# Fitting a minibinder to a Bacteroidota adenylate cyclase

The chemical problem at this site is to cover a broad spread of aliphatic and aromatic side chains while accommodating the lysines and glutamate among them. Burying nonpolar surface is favorable, but burying a charge without a partner is costly.

The target is an adenylate cyclase from Bacteroidota: MYLIFLIYRKMIEIERKFLIHNLDFLKTIECEKATISQGYLFEDQGKSLRVRVKNTEAFLTLKFGDEAIVREEFEVSISLLYGKCLLEKCAKVLEKDRYTVHIEDLSWEIDVFKGTLFGLCLAEVELKDPTQVIEIPPWVGEEVTQNPDYLNINLIKRL

The starting binder has 86 residues: NEFEGEFDIVLQPHPSEDNGEARLIRIAFRYDDDGRATEALVDVYRIDLFGDPDDRELLSTEVMSMSELVDHLGDPLREHQAEAAQ

Predicted structure:
């Protein structure tokens, strides 16, 4: 077996997830927008391989660990052509717009789902520590961090 | 089904070993009738980042399950991260 040296972005993903019922706040804050199409090439027992096209870039993401809490991930850039080809093989493709909002030292990601998931909006905030206390913005609704219905793999089942 | 839709991933060397040599991993998937990838054909090449792209040396060829592929790509990441934390 050959030793492979990788240049990659490894993250310990610690995040909290919330429902959003009203998007009017986006009209009054500065944010970055991305269009995302994604699908799973493989998912089983805490391992997954996801392809994502984000604007004009494409990525493969490997994830390991429990679905509801801290997960290890590896992400590698691939060509847009390859990403689109891999997406065409996916039976179900999740489509969303992602708005990124920076509040103090926190990065919030607001996902506005399209297609058959239209009407669903979720906010996620990346934390440095699972016990980090954060100020909840007024536009955030019910926390759903521990609700498996809002895991991407389960959202894809609704398509 | 045959292996389809081959694509390449170029992996940069560890910064301490940057001599222009890199690994190119060519992956093709075999799919079931539901569009799920079940197996991967994985070719690993040594390449020179600054040389002729056709001048590559095949280091290994393996057929593996998708679970094995995910583990195989992840193992070097875990080893590298553990060393950096010390």
């Amino acid at each position: 077996m050959y030793l492979i040296f990788l240049i990659y972005r490894k993250m310990i993903e610690i995040e909290r997830k919330f429902l959003i019922h009203n998007l009017d706040f986006l009209k009054t804050i500065e944010c970055e927008k991305a269009t995302i199409s994604q699908g799973y090439l493989f998912e089983d027992q805490g391992k997954s391989l996801r392809v994502r096209v984000k604007n004009t870039e494409a990525f493969l993401t490997l994830k390991f660990g429990d679905e509801a809490i801290v997960r290890e991930e590896f992400e590698v850039s691939i060509s847009l052509l390859y990403g689109k080809c891999l997406l065409e093989k996916c039976a179900k493709v999740l489509e969303k717009d992602r708005y990124t909002v920076h509040i103090e030292d926190l990065s919030w990601e607001i996902d506005v789902f399209k297609g058959t998931l239209f009407g669903l909006c979720l906010a996620e905030v990346e934390l440095k520590d699972p016990t980090q206390v954060i100020e909840i913005p007024p536009w955030v609704g019910e926390e759903v961090t521990q609700n498996p219905d809002y895991l991407n793999i389960n959202l894809i089942k609704r398509l | 089904n045959e292996f389809e839709g081959e694509f390449d991933i170029v992996l940069q060397p560890h910064p301490s070993e940057d001599n222009g040599e890199a690994r190119l991993i060519r992956i093709a998937f075999r799919y079931d009738d539901d569009g799920r990838a079940t197996e991967a054909l994985v070719d690993v090449y040594r390449i020179d980042l600054f040389g002729d792209p056709d001048d590559r040396e095949l280091l290994s060829t393996e057929v593996m399950s998708m679970s094995e592929l995910v583990d195989h790509l992840g193992d070097p990441l875990r080893e590298h991260q553990a060393e950096a934390a010390q």

All structures and binding outcomes here are computed predictions, not measurements. The binder meets the target mainly through its first two strands and its helix. Every edit is to the binder, and each mutant is built on the running best, initially the starting design.

## F7->M, D8->W and R78->L

Against the running best, this mutant is predicted to bind more weakly. In the first strand, F7 rests on target L60, Y82 and L86, while D8 only grazes Y82. In the helix, R78 touches target F64 and forms a salt bridge with E72, which leucine cannot do. The mutant has no reliable pose, so its contacts are unknown.

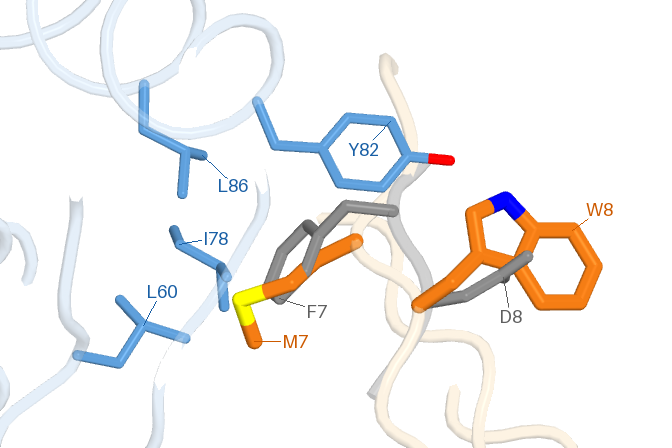
F7->M and D8->W laid onto the earlier pose near target L60, Y82 and L86, with old side chains gray, new ones orange and target residues blue. In every panel, a dashed line is a polar contact in that particular model; only those that persist from model to model count as bonds in the text.

## H72->M and L77->E

The modelled verdict on this pair is a loss. Both sit in the helix, where H72 has no steady partner and L77 lies against target Y8 and F74. No dependable pose emerges, but a carboxylate is plausibly a poor match for those rings.

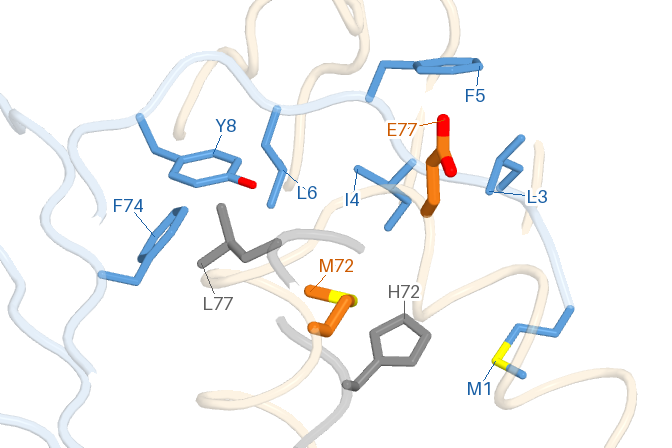
L77->E and H72->M laid onto the earlier pose near target Y8 and F74.

## E17->D, F29->W and L77->F

This mutant's predicted grip is looser than before. Loop residue E17 makes no lasting contact, whereas F29, in the second strand, meets target L41, L49 and L86. Larger rings at 29 and 77 may be hard to fit, though the pose is too uncertain to tell.

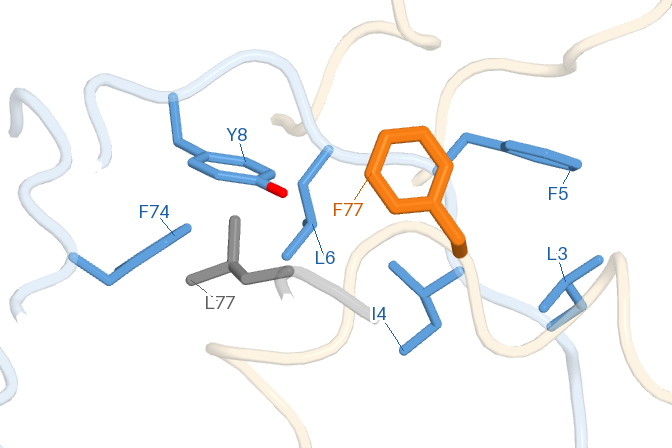
L77->F laid onto the earlier pose near target Y8 and F74.

## E6->D and D34->N

The computed consequence for complex formation is a loss. Strand residue E6 only brushes target Y82, and loop residue D34 brushes A91. Such marginal contacts do not explain why these mild edits leave no trustworthy pose.

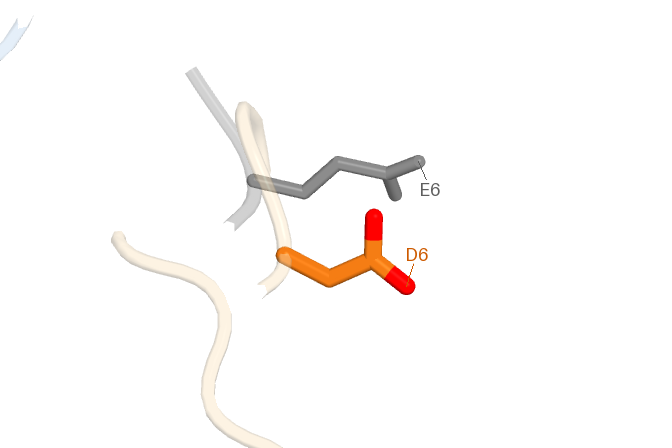
E6->D, with no target residue close enough to draw.

## F7->M, L73->I and L77->M

These edits seem unfavorable to predicted binding. All keep nonpolar character but change shape, including at helix residue L73, which touches target L62. Isoleucine's branching also suits a helix less well, but without a settled pose no single edit can be blamed.

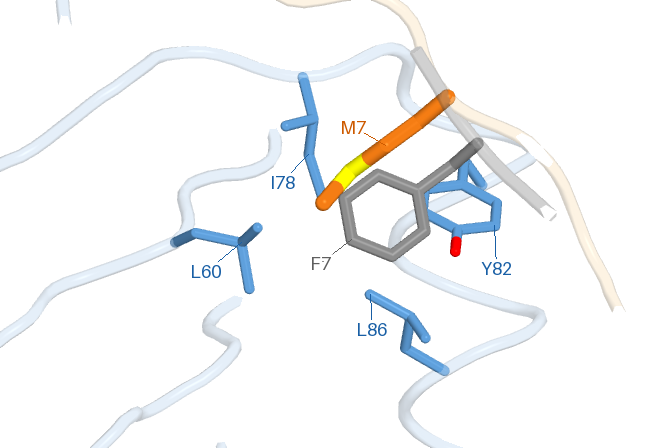
F7->M near target L60, I78, Y82 and L86.

## D8->V, I9->L and Q12->H

Modelled binding is weaker than in the running best. Strand residue I9 sits on target V76, while D8 and loop residue Q12 are peripheral, skimming target Y82 and L6. Moving the branch point at 9 might spoil the fit, though the new placement is unresolved.

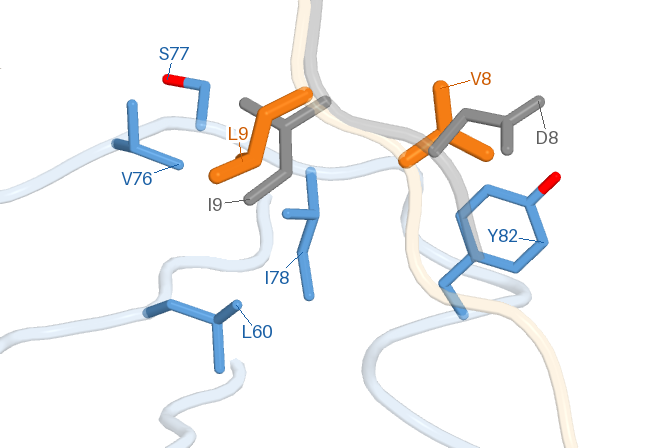
I9->L and D8->V laid onto the earlier pose near target V76 and Y82.

## E4->Q and R78->H

Here the prediction comes out as a loss. E4, in the first strand, pairs with target K89, and R78 with target E72. Glutamine and a mostly neutral histidine would give up both salt bridges, a reasonable explanation that the uncertain pose cannot confirm.

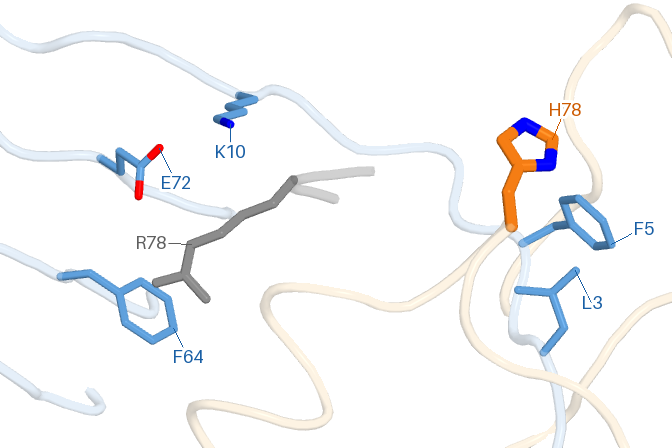
R78->H laid onto the earlier pose near target F64 and E72.

## E17->Q, F29->T and E79->M

The modelled hold on the target loosens. Neither E17 nor helix residue E79 has a regular partner, so suspicion falls on the small, polar threonine replacing a ring among three target leucines. No credible pose is available to check this.

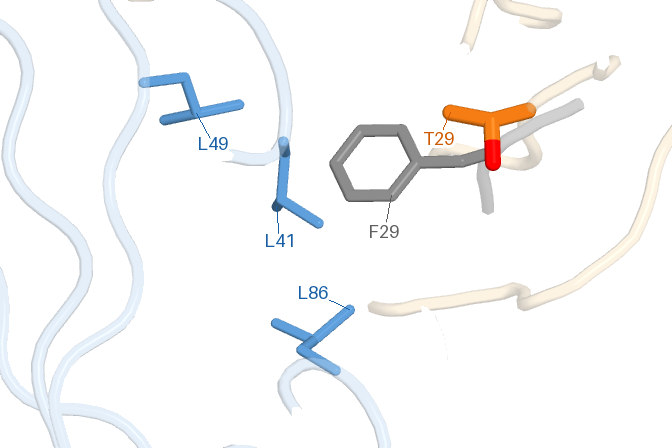
F29->T near target L41, L49 and L86.

## V70->A and L77->M

For complex formation, this pair amounts to a predicted loss. V70 projects from the helix toward target F42, K47, L62 and F64. Alanine would probably leave that space underfilled, but position 77 changes too, and the pose is undetermined.

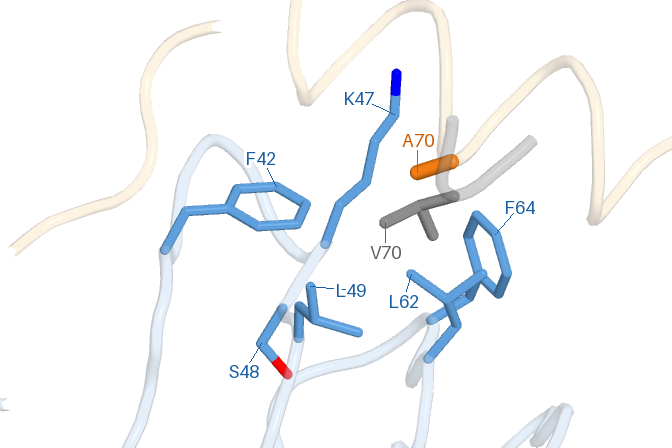
V70->A near target F42, K47, L62 and F64.

## Y31->D and D71->E

The combination appears to work against modelled binding. Y31, in the second strand, leans on target K89, and helix residue D71 pairs with target K47. Aspartate sacrifices the ring, while glutamate keeps the charge at a longer reach. Whether either finds its lysine is unclear, as no firm pose results.

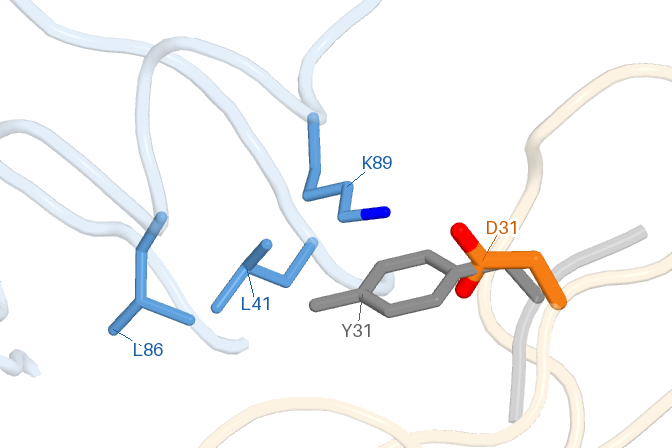
Y31->D laid onto the earlier pose near target L41, L86 and K89.

## R23->L, F29->L and L73->F

Predicted binding is far weaker than in the running best. R23, in the second strand, has no stable target contact. The other edits remove a ring beside target L41 and add one beside L62. Shape may matter beyond hydrophobicity, although this complex cannot be placed reliably either.

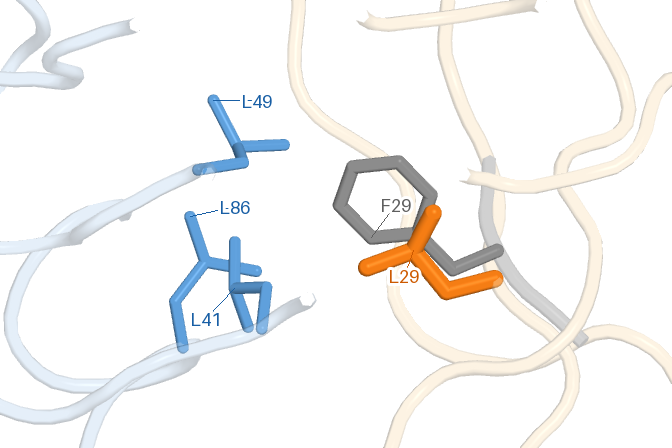
F29->L near target L41, L49 and L86.

## E4->K, E6->D and H14->G

The computed verdict is a loss, with no convincing pose. Lysine at 4 would face target K89 with like charge, presumably trading attraction for repulsion. The other edits shorten the peripheral E6 and remove a loop side chain that has no steady partner.

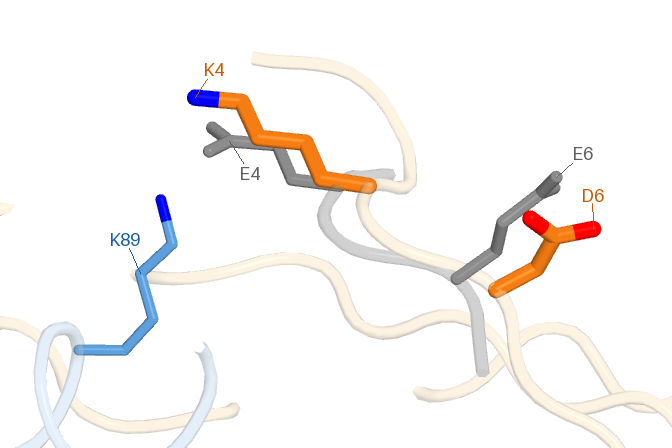
E4->K and E6->D near target K89.

## P76->H and L77->A

The predicted grip is far tighter than before, and this mutant becomes the running best. A77 keeps target F74 but gives up Y8, while position 76 has no steady contact before or after. Binder I9 also loses target V76, and R78 loses F64. These contacts do not explain the gain. Replacing proline restores a backbone NH and may regularize the helix, but the edits are not tested separately.

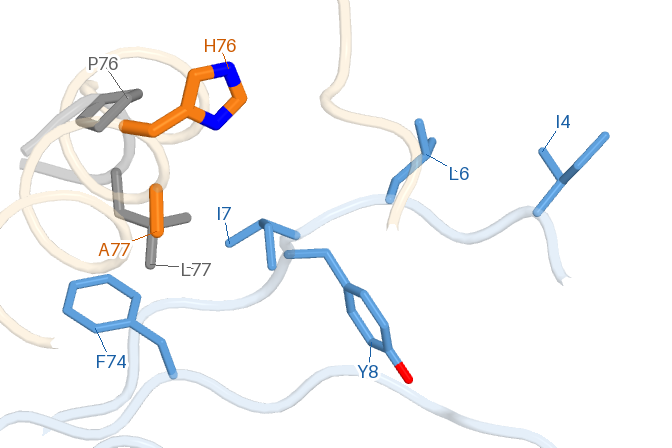
L77->A and P76->H near target Y8 and F74.

## V10->T and M66->F

The modelled effect on the complex is a loss. In the first strand, V10 touches target I4, while T10 touches L3 and F5 and makes a backbone hydrogen bond with I4. In the helix, F66 extends methionine's contact with target F42 to S48, L49 and L62.

However, the pose shifts. Binder F29 trades target L86 for L49, Y31 gains L41 and L86, L73 leaves L62, and R78 no longer rests against E72. The local gains may come at the expense of the wider fit.

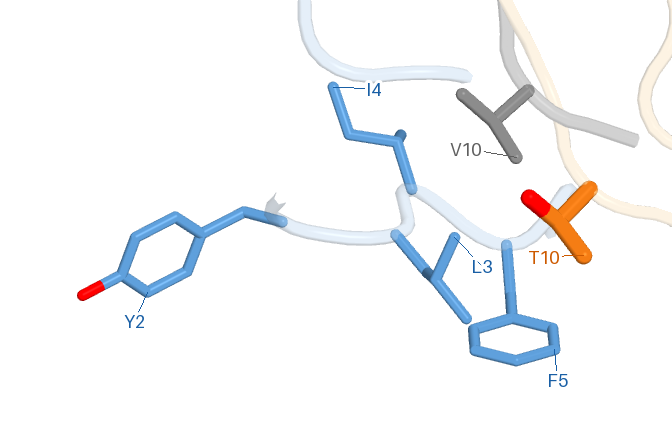
V10->T near target L3, I4 and F5.

## Y31->W and D34->E

These edits seem inconsequential for predicted binding and are not kept. W31 retains target K89 and adds L41 and L86, while E34, like the aspartate, hardly reaches A91. The larger ring apparently fits, without a net benefit in this pairing.

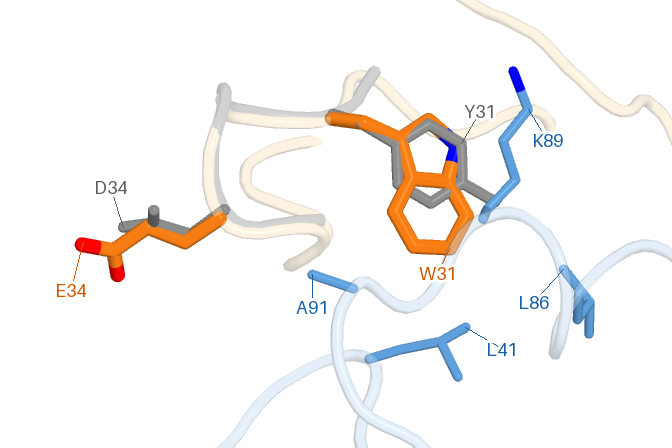
Y31->W and D34->E near target L41, L86, K89 and A91.

## F7->A, A77->L and E79->Q

Binding is predicted to be stronger, and all three edits carry forward. A7 only skims target L60 and Y82, which the ring had covered. The restored L77 reaches target V76 as well as F74, and position 79 stays off the interface. Binder I9 regains target V76 and M66 adds L41, although V70 loses L62 and A37 loses its backbone hydrogen bond with L41.

A smaller residue at 7 may let its neighbors settle closer. Evidently, with H76 present, a design can fare well without alanine at 77.

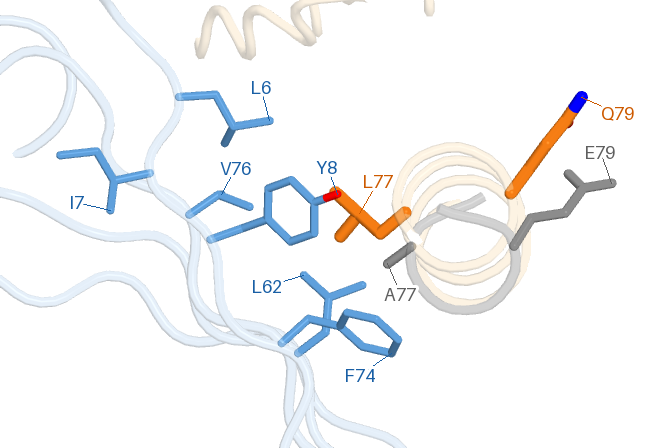
A77->L and E79->Q near target L62, F74 and V76.

## G51->Y and V70->S

The computed outcome is a large loss. Loop position 51 has no steady target contact as either residue. V70 sits against target F42, K47 and F64, whereas S70 makes only glancing contact with F42, L62 and F64. As with alanine, lost nonpolar bulk is a likely cause, though replacing a loop glycine could also strain the binder.

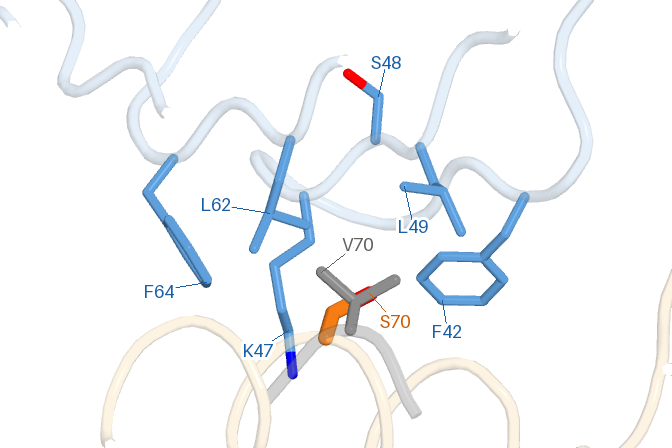
V70->S near target F42, K47, L62 and F64.

## R23->K and Q81->L

The modelled grip tightens, and both edits are kept. Position 23 remains without a steady partner. In the helix, Q81 touches target Y8 and hydrogen-bonds to it through the backbone. L81 instead lies against target I7, R9 and F74, and binder L77 gains target L62. Extending the helix's nonpolar face is the likelier explanation, though it is not isolated.

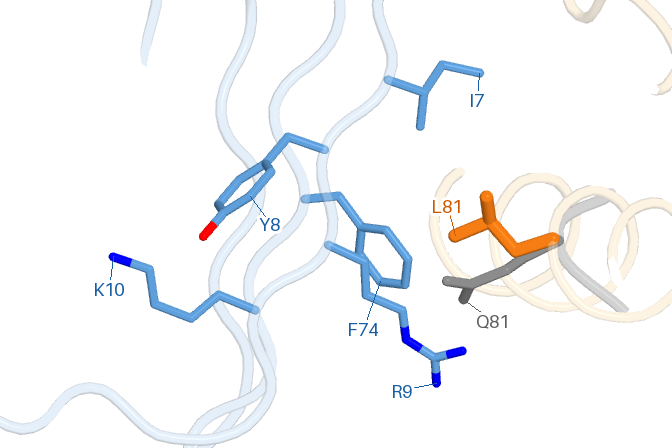
Q81->L near target I7, Y8, R9 and F74.

## What this target wants from a binder

The best design overall carries F7->A, R23->K, P76->H, E79->Q and Q81->L. It has a confidently modelled interface and is predicted to bind far better than the start.

Its sequence is: NEFEGEADIVLQPHPSEDNGEAKLIRIAFRYDDDGRATEALVDVYRIDLFGDPDDRELLSTEVMSMSELVDHLGDHLRQHLAEAAQ

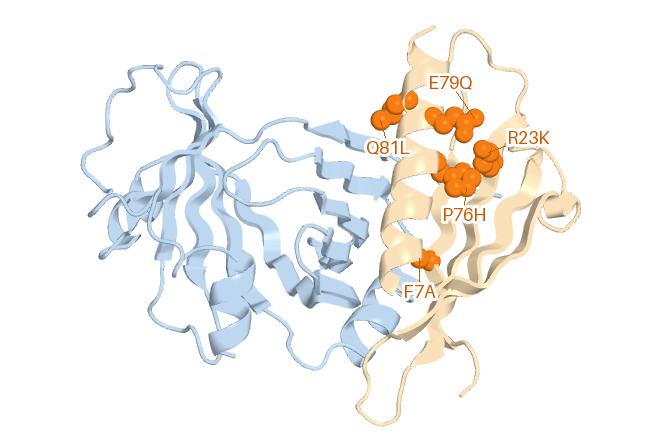
The final complex, with the target pale blue, the binder pale orange and side chains that differ from the start as orange spheres.

The predictions favor a helix with a continuous nonpolar face. Binder M66 covers target L41 and F42, V70 meets F42 and F64, L73 meets L62, and L77 and L81 share I7 and F74. On the strands, they favor F29 against target L41 and L86, and I9 against V76, while a small residue suffices at 7. Binder V10, L24, I47 and P53 gather around target Y2.

The favored polar contacts pair binder E4 with target K89, D71 and S67 with K47, E6 with Y82, and R78 with E72, despite R78 lying near the like charge of target R9.

Because edits always come in combination, the cautions are inferences. The predictions argue against shrinking V70, replacing F29, putting a charge at 77 or removing the salt bridges, and possibly against proline at 76. Extra bulk deserves caution too, since added contacts do not by themselves bring better predicted binding.